Side-chain replacements in a minibinder against a glycosyl transferase family 28 protein

Target sequence: MDIYRNVAVISGLEPHRTILQERLLKLFARKAEKSLIVEGKPADTVRHRQIYGVDVVSHLDDTDLAFVLQNADNIYCRSGYSTLMDLYALGINRATLIPTPGQTEQEYLAEYFANKGFEVMKQWEV

Starting binder sequence: GELSEEEKERRFEEILEKYPEEFREKVRKNSRLFRRLSPDRDNKKFEEFLQELAEINEHLIRRREER

The target is a glycosyl transferase family 28 C-terminal domain-containing protein from unclassified Bacteroidota, possibly one domain of it. The site is helical. Helix 2 of the 67-residue binder lies against target Asp62 and the stretch from Tyr81 to Leu90, while helix 3 runs from target Met85 and Tyr88 across Phe113, Tyr112, Leu109 and Tyr108. Target Glu105 and Lys116 form salt bridges with binder Lys26 and Glu52, respectively.

All structures and binding changes are computed predictions, and none is confirmed by measurement. Each round modifies the current lead, initially the starting design, and is judged against it.

Round 1. N30G and R64E together are predicted to strengthen binding. Binder Asn30 rests against target Tyr81 and Ser82, whereas glycine only grazes Ser82 and Asp86. Binder Leu33 and Phe34 gain backbone hydrogen bonds to target Asp86, and binder Phe23 reaches target Tyr81, so removing the side chain may let helix 2 settle closer. Position 64 has no stable contact in either form, but the two effects cannot be separated. Both replacements are carried forward.

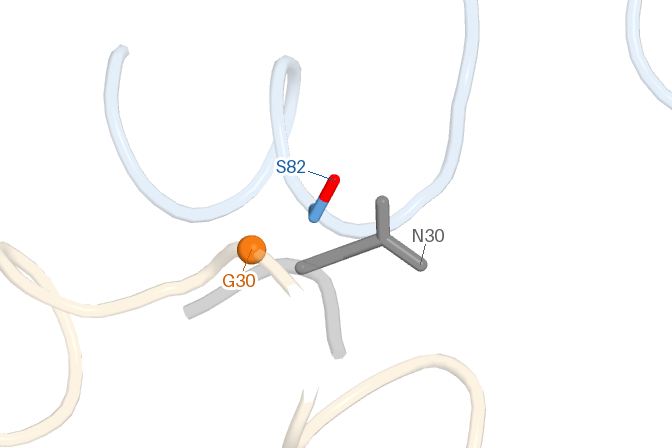
N30G near target Ser82, with the old binder laid onto the new pose, the old side chain in gray, the new residue in orange and the target in blue. Only one of the repeated predictions is pictured each time, with dashes for its possible hydrogen bonds; a bond that most other predictions lack is treated as absent in the text.

Round 2. In silico, F23L should lower affinity sharply. Binder Phe23 lies against target Tyr81, and the leucine variant cannot be placed reliably on the target. Loss of the aromatic contact may contribute, although the cause remains uncertain without a pose. The lead is unchanged.

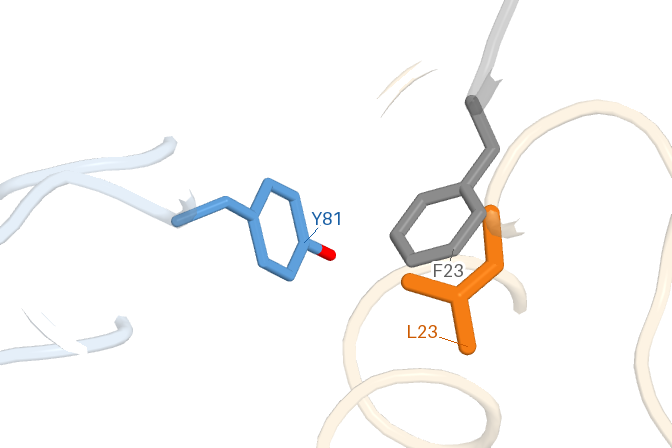
F23L with target Tyr81.

Round 3. One would expect the L33A, F49A variant to bind far more weakly than the current lead. Binder Leu33 contacts target Asp62, Leu65, Asp86 and Leu90, and binder Phe49 covers target Leu84, Met85, Tyr88 and Phe113. With both truncated, no dependable pose emerges, plausibly because both helices lose nonpolar surface at once. Neither replacement is kept.

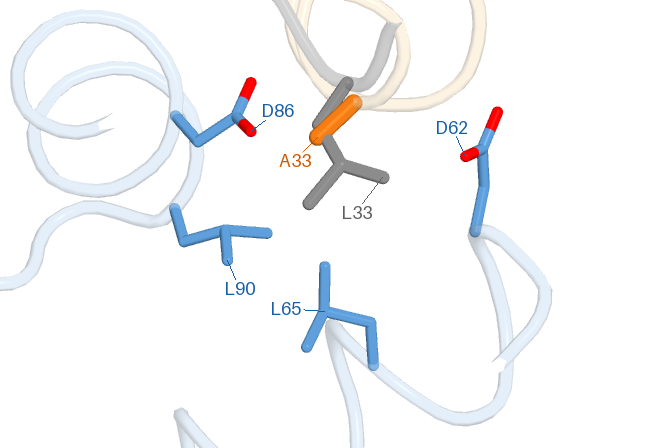
L33A with target Asp62, Leu65, Asp86 and Leu90.

Round 4. As modelled, F49L with E52I is a loss for binding. Binder Leu49 retains target Met85, Tyr88 and Phe113 but no longer reaches Leu84. Binder Ile52 still touches target Tyr112, but cannot reproduce the glutamate's hydrogen bond to that residue or its salt bridge to target Lys116. Either replacement could be responsible, and both are dropped.

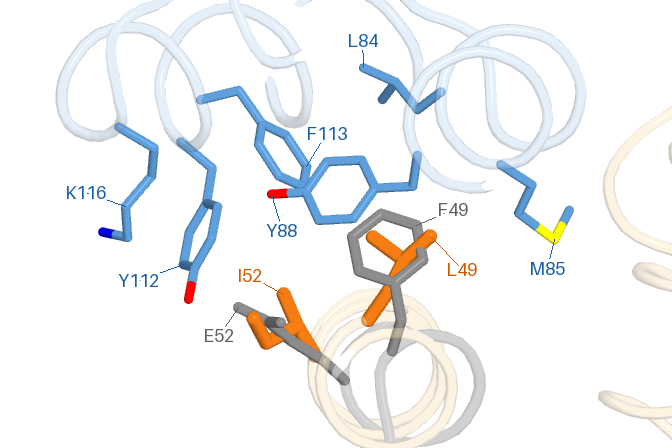
F49L and E52I with target Leu84, Met85, Tyr88, Tyr112, Phe113 and Lys116.

Round 5. The prediction is that F23Q with H59F strengthens binding. Binder His59 contacts only target Tyr108, whereas phenylalanine extends to Glu111 and Tyr112; a larger, less polar ring probably suits this tyrosine-lined surface. Binder Gln23 gives up the contact with target Tyr81, so an aromatic residue is not indispensable there. The pose shifts, pairing binder Arg32 with target Asp86 and binder Ile56 with target Phe113, while binder Val27 leaves target Met85. Neither replacement can be credited alone, and both enter the lead.

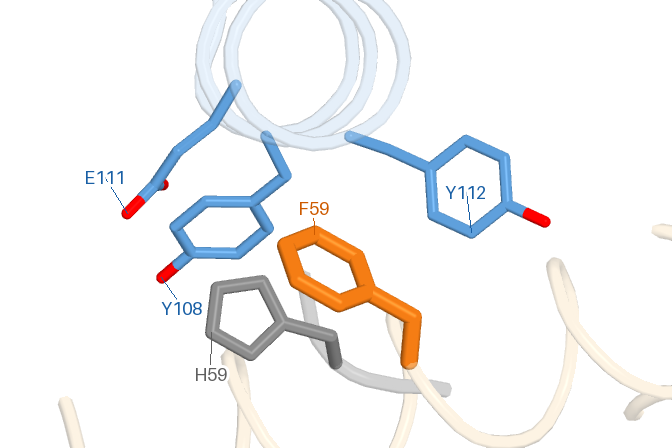
H59F with target Tyr108, Glu111 and Tyr112, the old binder laid onto the new pose.

Round 6. In silico, L33A with L37Y should lower affinity. Binder Leu37 has no persistent contact, whereas tyrosine spreads over target Asp62, Ala66, Asp86, Ala89 and Leu90. Binder Ala33, however, gives up target Asp62 and Leu90 while gaining Met85, and binder Arg32 loses its salt bridges to both target aspartates. The new packing apparently fails to compensate, and the lead stands.

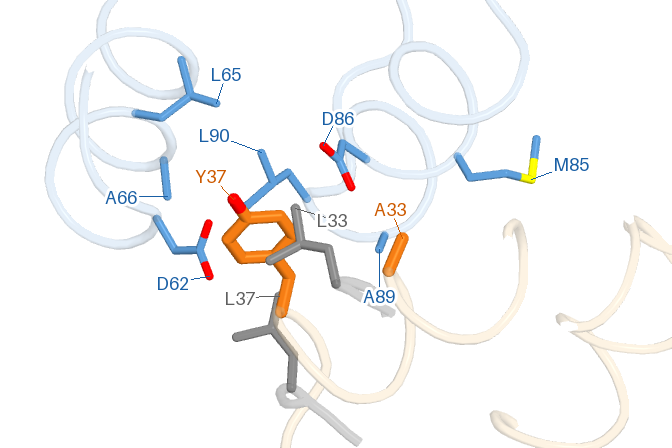
L37Y and L33A with target Asp62, Ala66, Met85, Asp86, Ala89 and Leu90, the old binder laid onto the new pose.

Round 7. One would expect the R63K variant to bind about as tightly as the current lead. Lysine preserves the arginine's packing against target Tyr108 and its salt bridge to target Glu111, losing only a backbone hydrogen bond to Tyr108. Either long, positive side chain seems adequate. The binder retains Arg63.

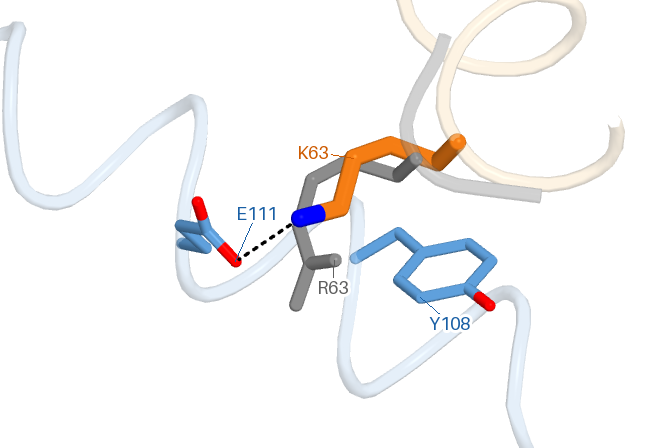
R63K with target Tyr108 and Glu111.

Round 8. As modelled, L37Y with L60V is a large loss for binding. Binder Tyr37 gains a hydrogen bond to target Thr63 and a contact with Ala66. At binder position 60, valine keeps target Tyr108 and Leu109 but falls short of Glu105. Valine is shorter than leucine and less favorable in a helix, though this round cannot apportion the loss. Both replacements are discarded.

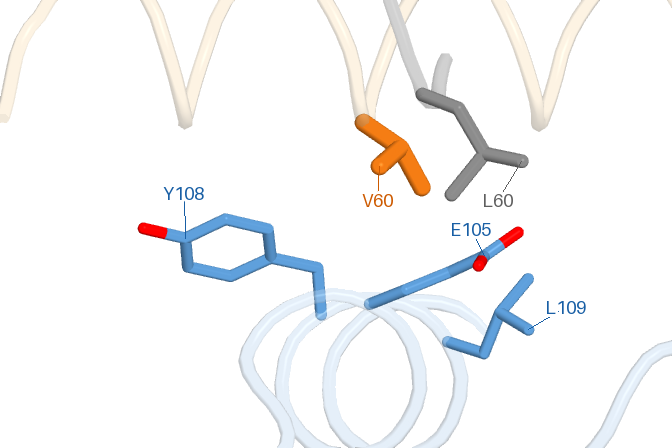
L60V with target Glu105, Tyr108 and Leu109.

Round 9. L33A with R63K is predicted to weaken binding. Binder Ala33 touches only target Met85, and although binder Leu37 takes over target Asp62, Asp86 and Leu90, both salt bridges from binder Arg32 disappear. Binder Lys63 behaves as in round 7, which points to the alanine as the likely cause. The lead is retained.

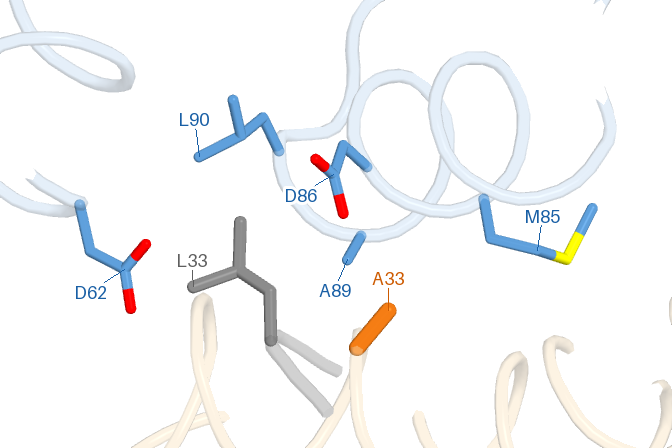
L33A with target Asp62, Met85, Asp86, Ala89 and Leu90.

Round 10. In silico, F34W with E48Q should leave affinity about the same. Binder Trp34 contacts target Ala89 just as phenylalanine does, so the larger ring finds no additional partner. Binder Glu48 only brushes target Tyr88, and glutamine makes no lasting contact, suggesting there is little to lose. Neither is adopted.

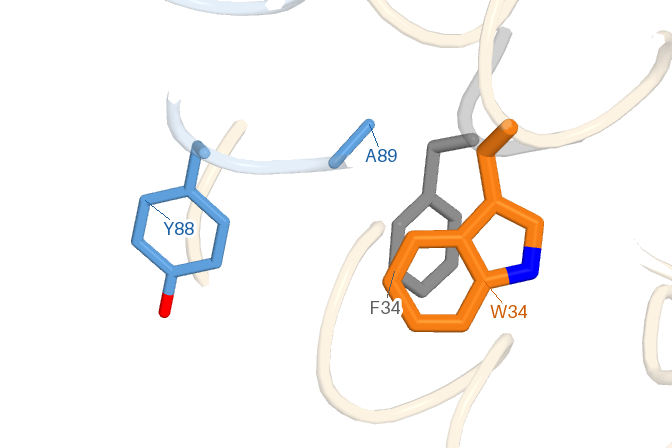
F34W with target Tyr88 and Ala89.

Round 11. One would expect the L37Y variant to bind more weakly than the current lead. Tyrosine lies against target Ala66 and Leu90 where leucine has no stable partner, so the contacts do not explain the decline. The loss is smaller than in round 8, implying that L60V adds a cost there. The binder keeps Leu37.

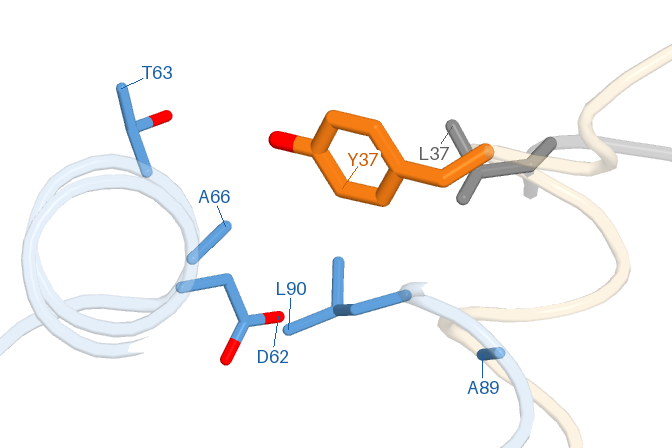
L37Y with target Asp62, Thr63, Ala66, Ala89 and Leu90.

Round 12. As modelled, L33A alone is a loss for binding. Alanine exchanges the leucine's contacts with target Asp62, Asp86 and Leu90 for Met85. Binder Arg36 and Leu37 pick up contacts at the acidic patch, but binder Arg32 again loses both salt bridges. The leucine probably supplies packing and also holds helix 2 where Arg32 can reach the aspartates. The lead stands.

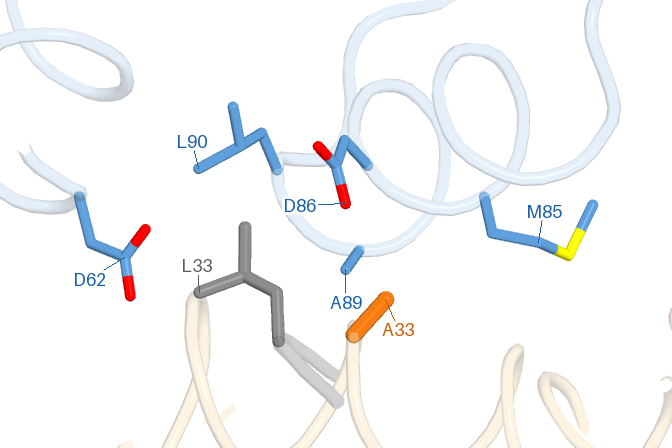
L33A with target Asp62, Met85, Asp86, Ala89 and Leu90.

Round 13. The prediction is that N57L strengthens binding. Binder Asn57, in helix 3, has no consistent partner, whereas leucine sits against target Tyr81. Binder Ile56 also gains that tyrosine, and binder Phe49 gains target Met85. Replacing a polar amide with an aliphatic, helix-favoring side chain plausibly extends the hydrophobic face over the tyrosine ring. This variant becomes the current lead.

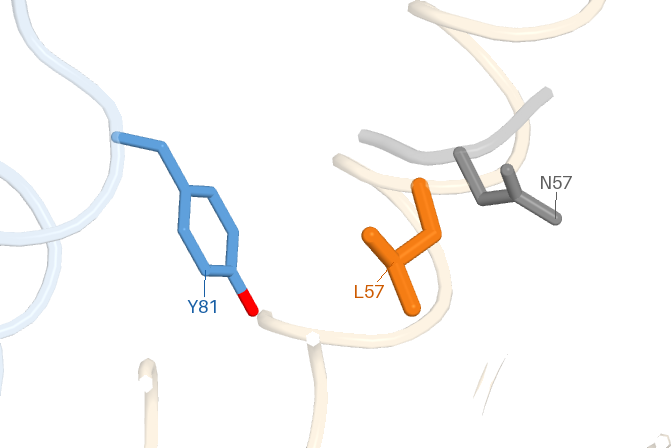
N57L with target Tyr81.

Round 14. In silico, L37Y on this lead should lower affinity sharply. Binder Leu37 only skims target Ala66 and Leu90; tyrosine contacts Ala66 and hydrogen-bonds to target Thr63. Across the interface, binder Phe59 loses target Glu111. The bulky ring may disturb the seating of the binder despite its local gains, and it is not kept.

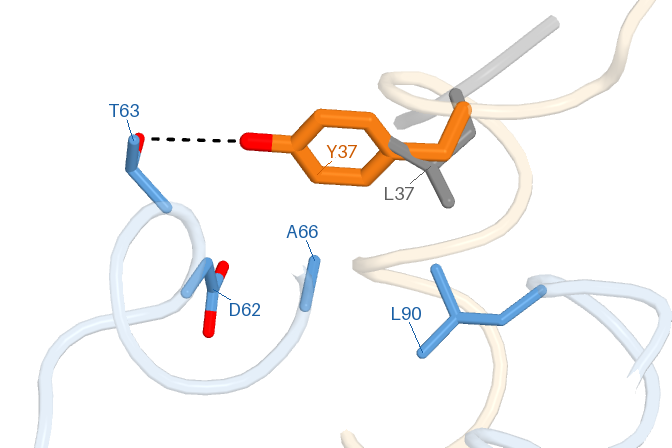
L37Y with target Asp62, Thr63, Ala66 and Leu90, the old binder laid onto the new pose.

Round 15. One would expect the A54I variant to bind far more weakly than the current lead. Neither residue makes stable contact with the target. Binder Leu53 gains target Tyr81 and binder Phe59 loses target Glu111, which hardly explains so large an effect. Crowding within the binder by the β-branched side chain is one possibility. The alanine stays.

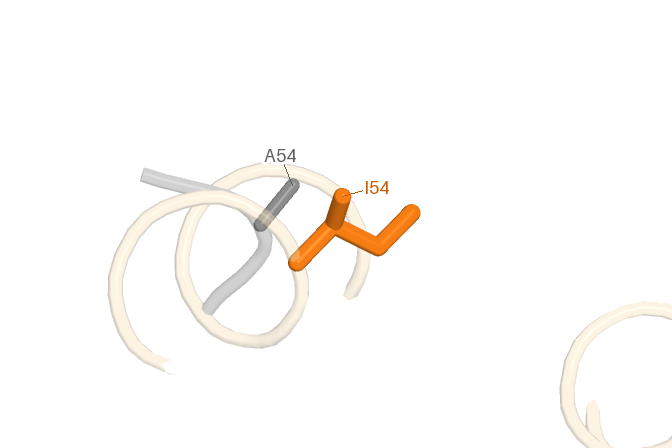
A54I, with no target residue close enough to be drawn.

Round 16. As modelled, R63K is again essentially neutral for binding. Both side chains lie along target Tyr108 and pair with target Glu111, suggesting that charge and reach matter more than the particular basic group. The lead is unchanged.

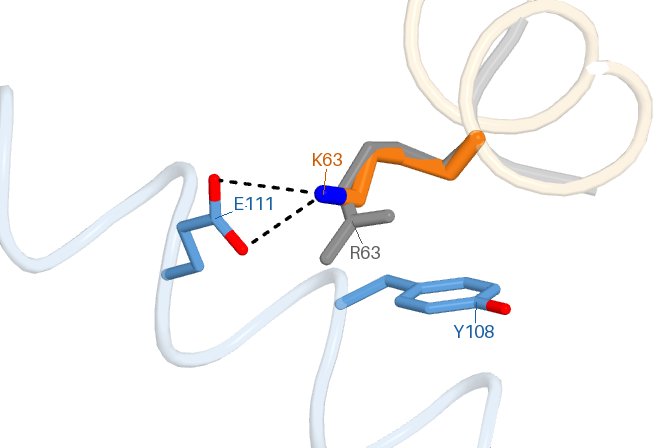
R63K with target Tyr108 and Glu111.

Round 17. L33A on the current lead is predicted to weaken binding. As in round 12, alanine touches only target Met85, binder Arg36 and Leu37 gain contacts at the acidic patch, and binder Arg32 loses both salt bridges. Binder Phe34 also leaves target Ala89. The added packing on helix 3 does not appear to make binder Leu33 dispensable, and it is retained.

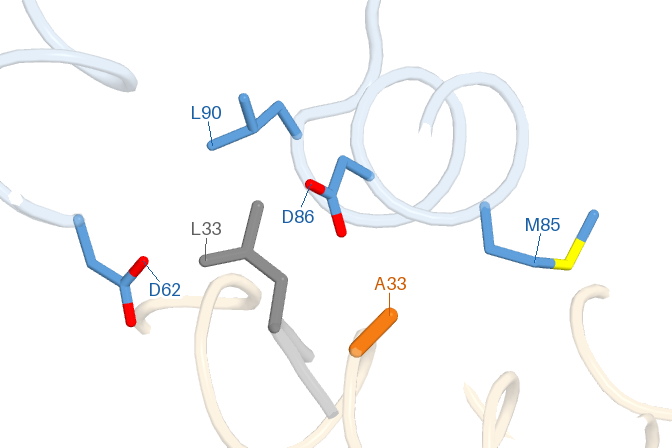
L33A with target Asp62, Met85, Asp86 and Leu90.

Round 18. In silico, F49W should lower affinity greatly. Binder Phe49 contacts target Met85, Tyr88 and Ala89, whereas tryptophan keeps only Tyr88. Binder Glu52 loses its salt bridge to target Lys116, and binder Ile56 loses target Tyr81. The indole is probably too large for this spot and displaces neighboring parts of helix 3. The replacement is dropped.

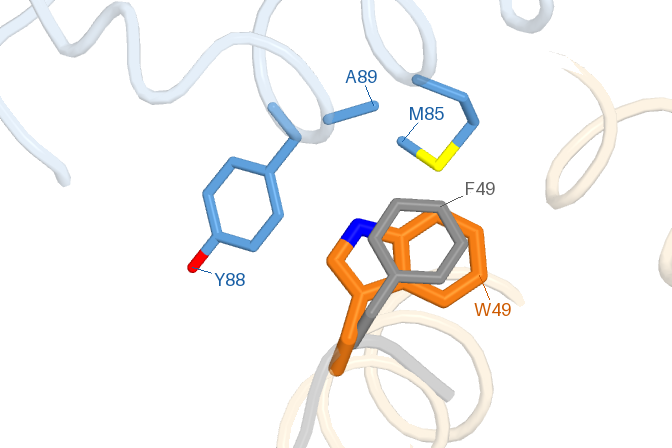
F49W with target Met85, Tyr88 and Ala89.

Round 19. One would expect the L37Y, L60V variant to bind far more weakly than the current lead. Binder Tyr37 rests on target Asp62, Ala66 and Leu90, while binder Val60 again misses target Glu105. Despite some new contacts elsewhere, binder Arg32 loses target Asp86, binder Phe49 loses target Ala89, and binder Lys26 loses a backbone hydrogen bond to target Tyr81. Because L37Y alone is already very costly on this lead, the valine's share is unclear. Neither is kept.

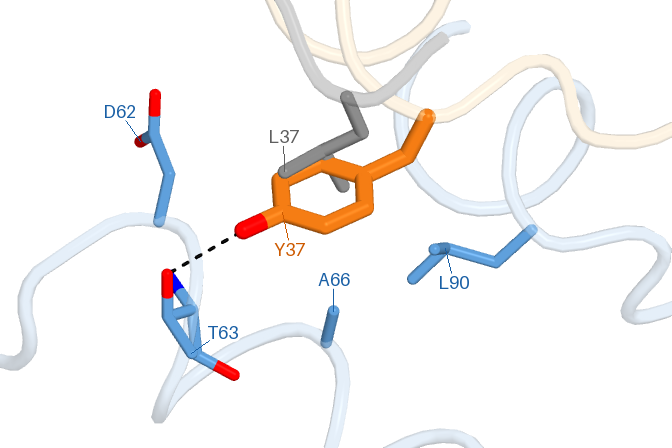
L37Y with target Asp62, Thr63, Ala66 and Leu90.

The best design is the lead from round 13, carrying F23Q, N30G, N57L, H59F and R64E. It is predicted to bind far better than the starting design, and its interface is modelled with confidence.

Final binder sequence: GELSEEEKERRFEEILEKYPEEQREKVRKGSRLFRRLSPDRDNKKFEEFLQELAEILEFLIRREEER

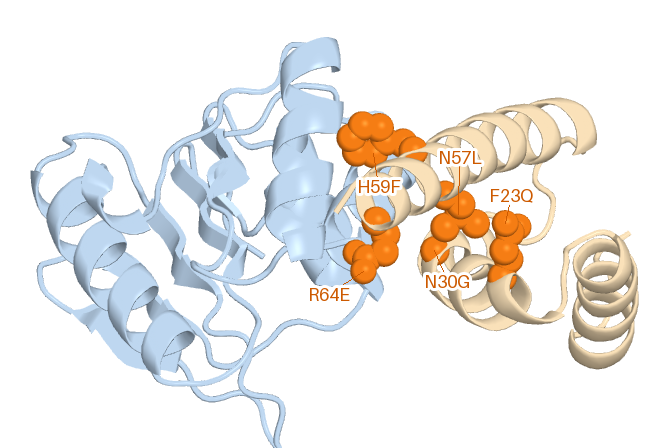
The final complex, with the target in pale blue, the binder in pale orange and side chains that differ from the start as orange spheres.

For this target, the predictions favor a continuous hydrophobic face on binder helix 3. Binder Phe49 covers target Met85, Tyr88 and Ala89; binder Leu53, Ile56 and Leu57 supply aliphatic packing around target Tyr81 and Met85; and binder Phe59 and Leu60 meet the surface around target Tyr108. On helix 2, they favor leucine at position 33, against target Asp62, Asp86 and Leu90. Of the retained replacements, only N57L is tested alone, so the support for binder Gly30 and Phe59 comes from pairs.

Complementary charges border this face in the models: binder Arg32 and Arg36 at the target aspartates, binder Lys26 at target Glu105, binder Glu52 at target Lys116, and either arginine or lysine at binder position 63 opposite target Glu111.

Within the binder, the predictions disfavor alanine at 33, tyrosine at 37, tryptophan at 49, isoleucine at 54 and probably valine at 60. Leucine at 23 also fares poorly, although glutamine is accepted there alongside H59F. Overall, they favor side chains sized to the available surface that leave the surrounding salt bridges intact, since additional local contacts do not by themselves improve predicted binding.